Designing a minibinder against a bacterial YlxR family protein

One arginine stands out on this bacterial YlxR family protein. It lies on a strand near the start of the chain, in a patch rich in basic residues, and several acidic side chains of the starting 86-residue minibinder gather around it. All structures and binding changes here come from computation, not measurement.

Target: MKGHIPERTCVGCRRKAPKGQFVRVARAPGGGVSIDPTGRSPGRGAYVCPREGCVRQARKRRALSRALRVEVDEGFYDELLRYVLRLRGPQD

Starting binder: QLEEKKDSIYINLLKTAIRKQYKSDSSEGIALIVKLSEKVSSDKGKDRVAKLLHDNIDDDDLEYIKNKYKKSSAIREIFKRIKALQ

Co-folded model of the target and the binder:
């Protein structure tokens, strides 16, 4: 139907699904990289399943740096991992 | 000149389409982005379009556009410029 949410690809496991099933990481046009909980931040996005394994695989493959065309350091993957682990808590 | 003025109009419309229609993530928003991109004819205009798409359109949608509109010479020209930005 009109208004269908487009699919995205997890940079860790490569699963395709509607974009709402993923955590969006945004690179702002001015250069900053951040976790984008609302999906509305400007700039290009990269998507990862809200699962520890997908974050760790993205880290191993440096997939966020490739997808966002900017160096993404280990500290950011640590932040993303903490974020994803919070999502899998009691408030799932 | 007239071509440069037309390109500026289409580029401004493209910015609006990205901000409004594309953020709704409908396939109609992507089609509008493509139509506006194809209207831009000057080399400088195409550089600006490529940068706008590179900076604001998610990779999955860029891949979708590249594949669906691969027969458009205008789109191929824009994607050459996007690749150079990467």

That arginine is target R8, met by binder D58, D60 and D61. Each trial edits the incumbent, meaning the best design so far, and edits always refer to the binder.

Trial 1 is K23E/H54E. K23, in helix 1, has no lasting target contact, while H54, in helix 3, hydrogen bonds through its backbone to target R44. The variant is predicted to outperform the starting design and becomes the incumbent. E54 keeps that bond and adds salt bridges to target R44 and R69, and the E23 backbone bonds to target R40. Extra negative charge plausibly suits this basic surface, though the edits are not separated.

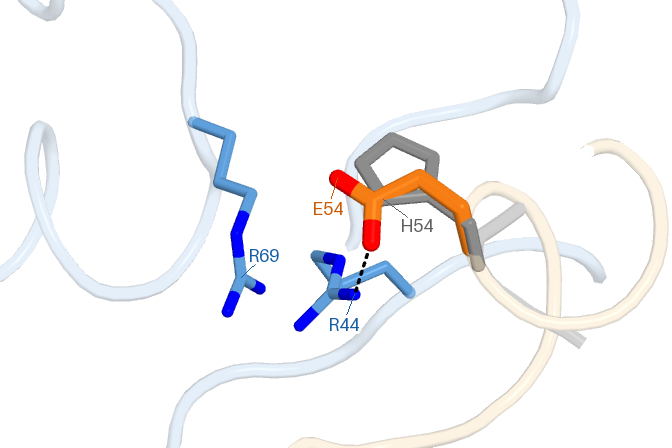
H54E beside target R44 and R69, with the old side chain gray, the new one orange and target residues blue. Only one of the repeated predictions is pictured each time, with dashes for its possible hydrogen bonds; the discussion ignores those that don't recur across predictions.

Trial 2 is D25N/E54A/D59E. Loop residue D25 grazes target H4, I5, P6 and K19, while E54 and D59 (helix 4) both pair with target R44 and R69. As a result of these edits, predicted affinity is lost, and the incumbent stays. E59 keeps its salt bridges, but A54 retains only the backbone bond and N25 brushes just I5 and P6. Removing acidic groups may be the cost.

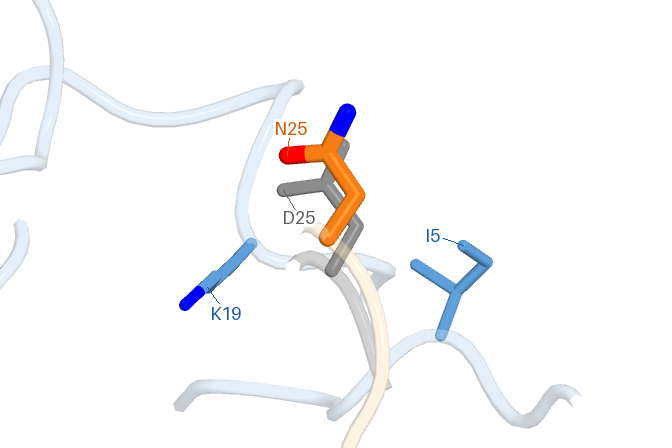
D25N with target I5 and K19.

Trial 3 is Y22R/E54F. Y22, in helix 1, lightly touches target R8, K19, G39 and R40, and E54 bridges to target R44 and R69. Judged against the incumbent, the pair confers no real change in predicted binding and is not kept. R22 rests against target R24, G39 and R40 and bonds to the G43 backbone, but brings positive charge near K19 and R24. F54 loses the salt bridges. Gains and losses may cancel.

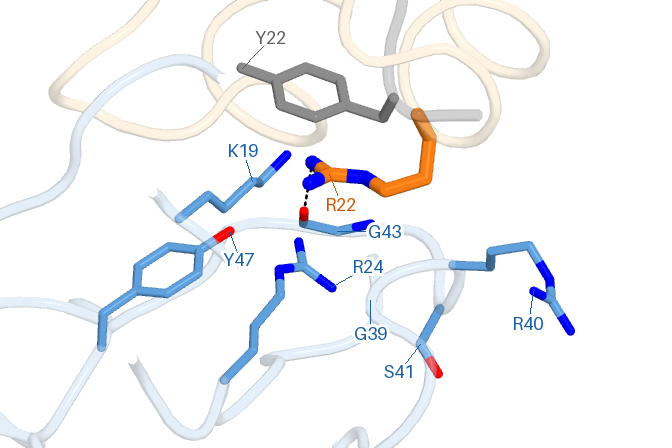
Y22R with target K19, R24, G39, R40, S41, G43 and Y47.

Trial 4 is D58P/Q86M. D58, in the loop before helix 4, forms salt bridges with target R8 and R24 and hydrogen bonds with Y47 and the G45 backbone. Terminal Q86 leans on target R69. The prediction places the variant far below the incumbent. No reliable bound arrangement emerges. Proline cannot supply the polar contacts of D58, which is the likelier cause, although Q86M is not tested alone.

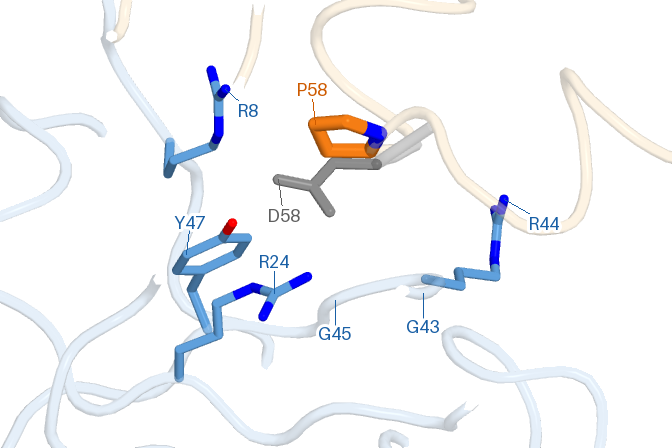
D58P with target R8, R24, G43, R44, G45 and Y47.

Trial 5 is E54W/D59W, replacing the acids that pair with target R44 and R69. If these edits are applied, binding is expected to drop sharply, so they are discarded. Again the binder finds no convincing placement. Bulky, neutral rings probably cannot stand in for both carboxylates at once.

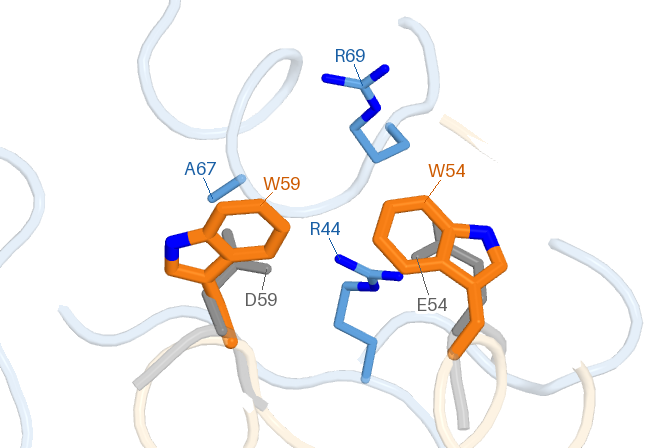
E54W and D59W with target R44, A67 and R69.

Trial 6 is Y22I alone, replacing the tyrosine that skims target R8, K19, G39 and R40. The variant is predicted to perform better than the incumbent and takes its place. I22 nestles against target R40 and P42, and its backbone bonds to K19. Elsewhere, binder D25 gains a salt bridge to target R8 and binder I30 meets target P6. The compact hydrophobic side chain seems to let this region settle closer.

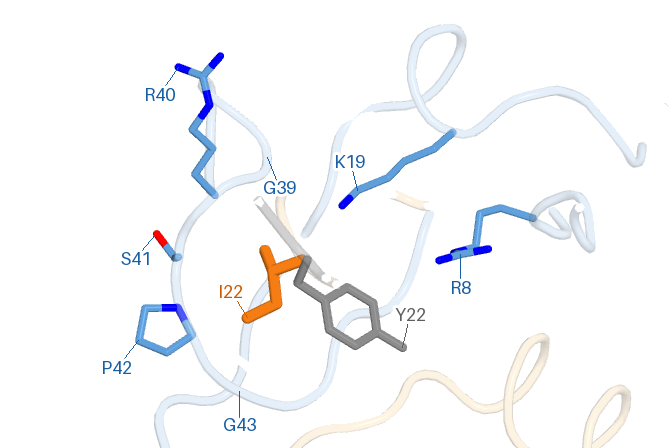
Y22I with target R8, K19, G39, R40, S41, P42 and G43.

Trial 7 is D25S. D25 now pairs with target R8 and lies against K19. With this edit, predicted affinity is neither gained nor lost, and D25 stays. S25 makes only glancing contacts, and the bridge from binder D58 to target R24 also disappears. The charge at 25 appears dispensable, perhaps because other acids already surround R8.

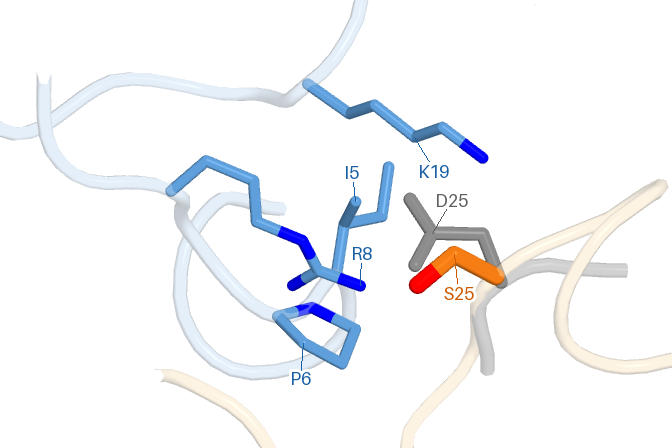
D25S with target I5, P6, R8 and K19.

Trial 8 is I22V/D58E/D60P. I22 contacts target K19, R40 and P42, D58 holds its polar network, and D60, in helix 4, lies against target R8 and hydrogen bonds to T9. Judged against the incumbent, the set confers greatly diminished predicted binding and is dropped. V22 touches only R40, E58 keeps the network, and P60 meets target P6 and R8 but loses the T9 bonds. Those losses, or proline disturbing the helix, could be responsible.

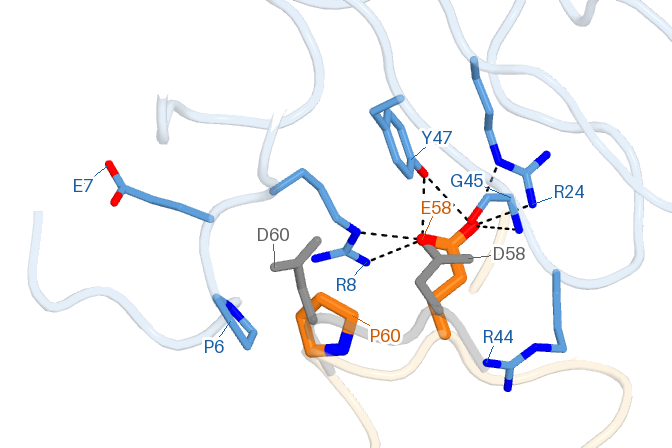
D58E and D60P with target P6, E7, R8, R24, R44, G45 and Y47.

Trial 9 is S27T/D59E/D60E. S27, in helix 2, touches target H4, D59 pairs with target R44 and R69, and D60 contacts target R8 and T9. The prediction puts this variant above the incumbent, so all three edits carry forward. T27 also reaches target G3, and E59 keeps its bridges. E60 gives up the bond to the T9 side chain, keeps the one to its backbone and gains a salt bridge with R8. Longer reach may help, but no single edit can be credited.

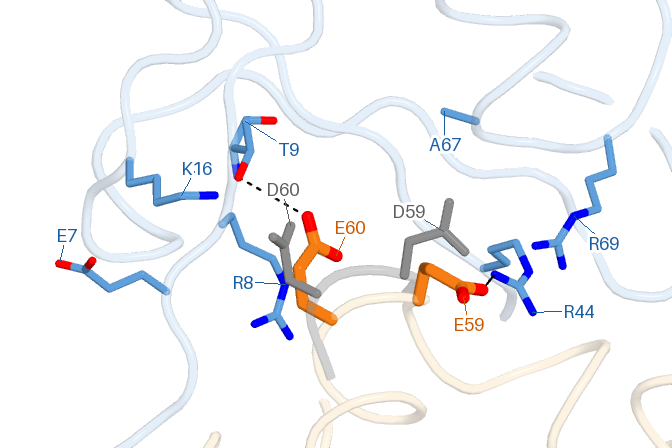
D60E and D59E with target E7, R8, T9, K16, R44, A67 and R69.

Trial 10 is E23V/I57R/L62S. E23 rests on target R40, while loop residue I57 and helix 4 residue L62 only brush target R44. With these edits, binding is expected to fall steeply, and the incumbent stands. V23 still touches R40, R57 remains peripheral, S62 loses contact, and binder E60 loses its bridge to target R8. The shift toward positive charge probably hurts, and serine may weaken the binder's own core.

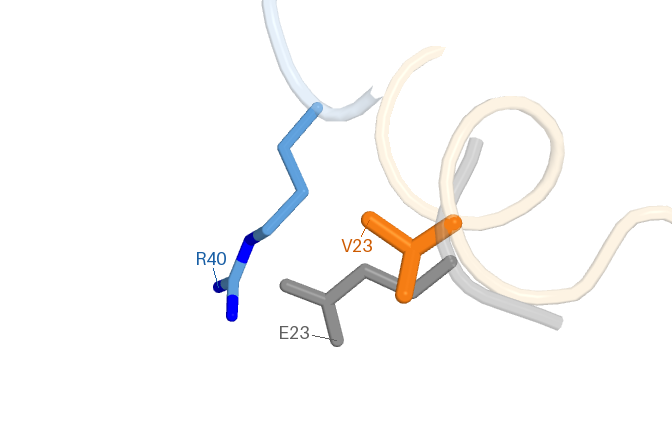
E23V with target R40.

Trial 11 is D25L/A31P. D25 lies against target I5 and K19, and A31, in helix 2, makes no steady contact. The variant is predicted to perform worse than the incumbent and is set aside. L25 only grazes target P6 and K19, and P31 stays off the target, though new backbone bonds appear elsewhere. Since serine was tolerated at 25, leucine's bulk or a proline within the helix is a likelier cause than lost charge.

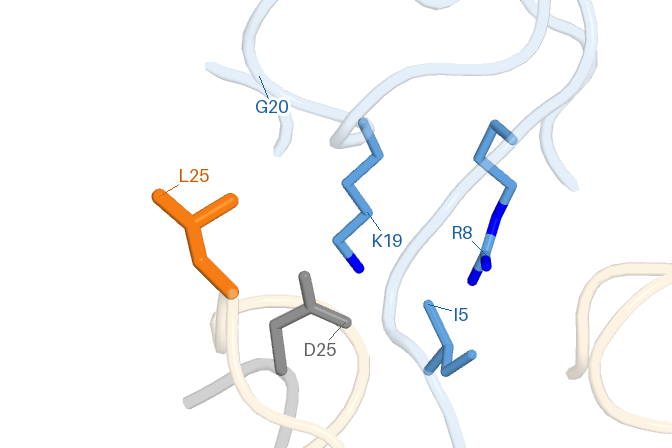
D25L with target I5, R8, K19 and G20.

Trial 12 is K46L/I57S. K46, in helix 3, sits away from the interface, and I57 skims target R44. As a result of the pair, predicted affinity is gained, making this the incumbent. Neither new residue adds a contact, although binder I22 recovers a backbone bond to target K19 that lapsed in trial 9. The contacts explain little here, but shedding a positive charge might help.

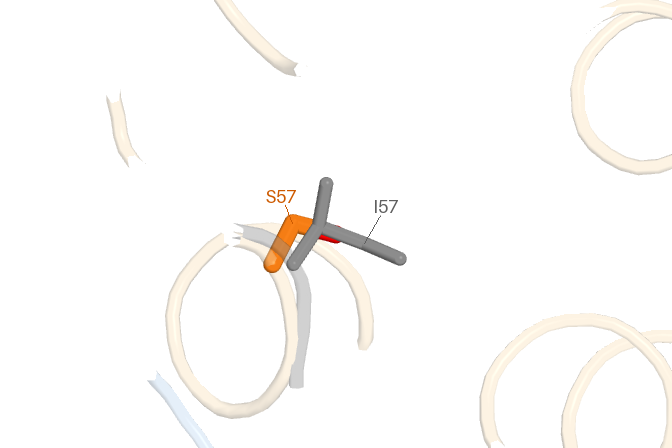
I57S, with no target residue close enough to be drawn.

Trial 13 is Y64R. Y64, in helix 4, lies against target P6. Judged against the incumbent, the edit confers much weaker predicted binding and is not kept. R64 sits near the like charge of target R8, and binder T27 loses its hold on target G3, H4 and I5. Repulsion and the missing ring probably combine to unseat the target's N-terminal loop.

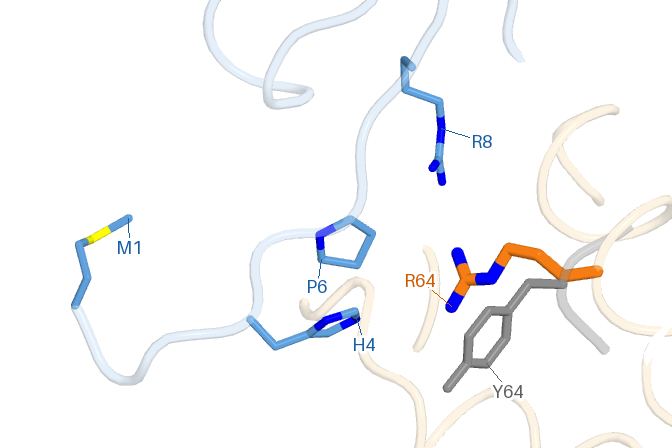
Y64R with target M1, H4, P6 and R8.

Trial 14 is R19M/D55Q. Binder R19, in helix 1, touches target P42. D55, in helix 3, bridges to target R27 and shares a backbone hydrogen bond with R44. The prediction places the variant level with the incumbent, which stays. M19 keeps the P42 contact and Q55 the backbone bond. Binder E54 switches from target R69 to R27, perhaps covering for the lost acid.

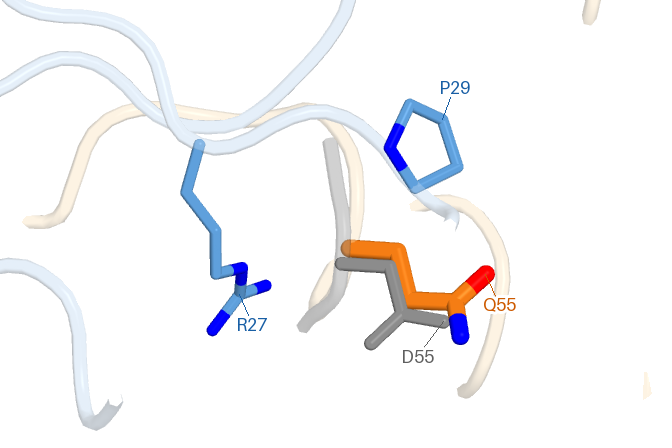
D55Q with target R27 and P29.

Trial 15 is E23A/E59D/E60D. E23 now forms a salt bridge with target R40, E59 with R44 and R69, and E60 with R8. If these edits are applied, binding is expected to go down, so the glutamates remain. D59 keeps its bridges, but A23 and D60 lose theirs, and D60 also loses the bond to target T9. This suggests that charge at 23 or reach at 60 matters.

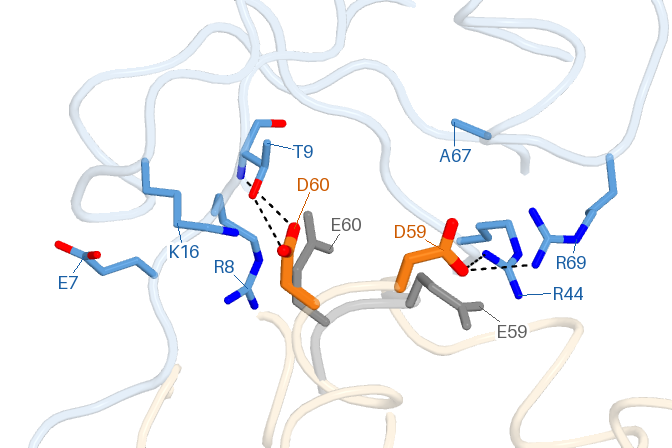
E60D and E59D with target E7, R8, T9, K16, R44, A67 and R69.

Trial 16 is I30A/E54F. I30, in helix 2, touches target P6, and E54 pairs with target R44 and R69. The variant is predicted to perform far worse than the incumbent and is dropped. A30 loses contact, and binder T27 slips off target G3 and I5. F54 keeps the backbone bond and leans on R69 without salt bridges. E54F was tolerated alongside Y22R, so I30A is suspect, though the backgrounds differ.

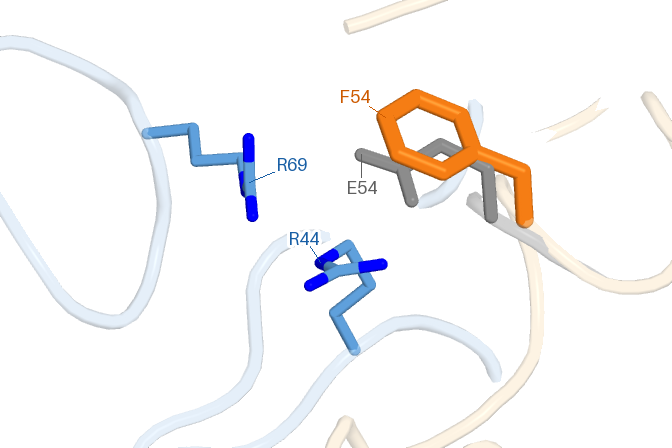
E54F with target R44 and R69.

The best design overall comes from trial 12 and carries Y22I/K23E/S27T/K46L/H54E/I57S/D59E/D60E. It is predicted to bind far better than the start, with a confidently modelled interface.

Final binder: QLEEKKDSIYINLLKTAIRKQIESDSTEGIALIVKLSEKVSSDKGLDRVAKLLEDNSDEEDLEYIKNKYKKSSAIREIFKRIKALQ

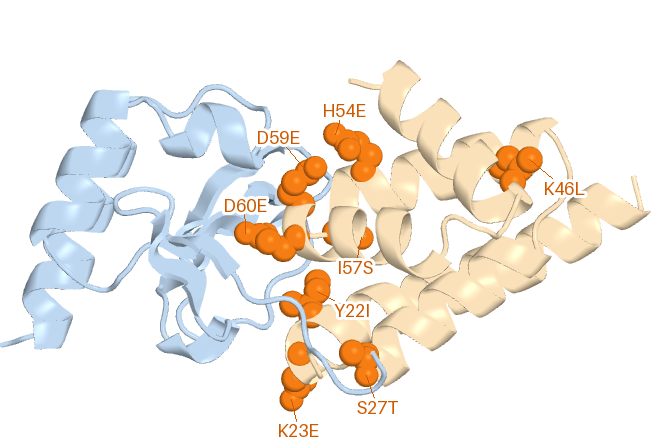
The whole final complex, with the target pale blue, the binder pale orange and side chains that differ from the start as orange spheres.

The predictions favor an acidic binder face with small hydrophobic patches alongside. Binder D58, E60 and D61 surround target R8, with D58 also bonding to target G45 and Y47. Binder E54 and E59 pair with target R44 and R69, the backbones of 54 and 55 hold R44, and E23 pairs with target R40. The acids at 25 and 55 look more replaceable.

For close fit, the predictions favor isoleucine at 22 against target R40 and P42, threonine at 27 along target G3 to I5, and hydrophobic I30 and aromatic Y64 against target P6. They argue against arginine at 64 and, less certainly because those edits came in groups, against proline at 31, 58 or 60, alanine at 30, and tryptophan at both 54 and 59.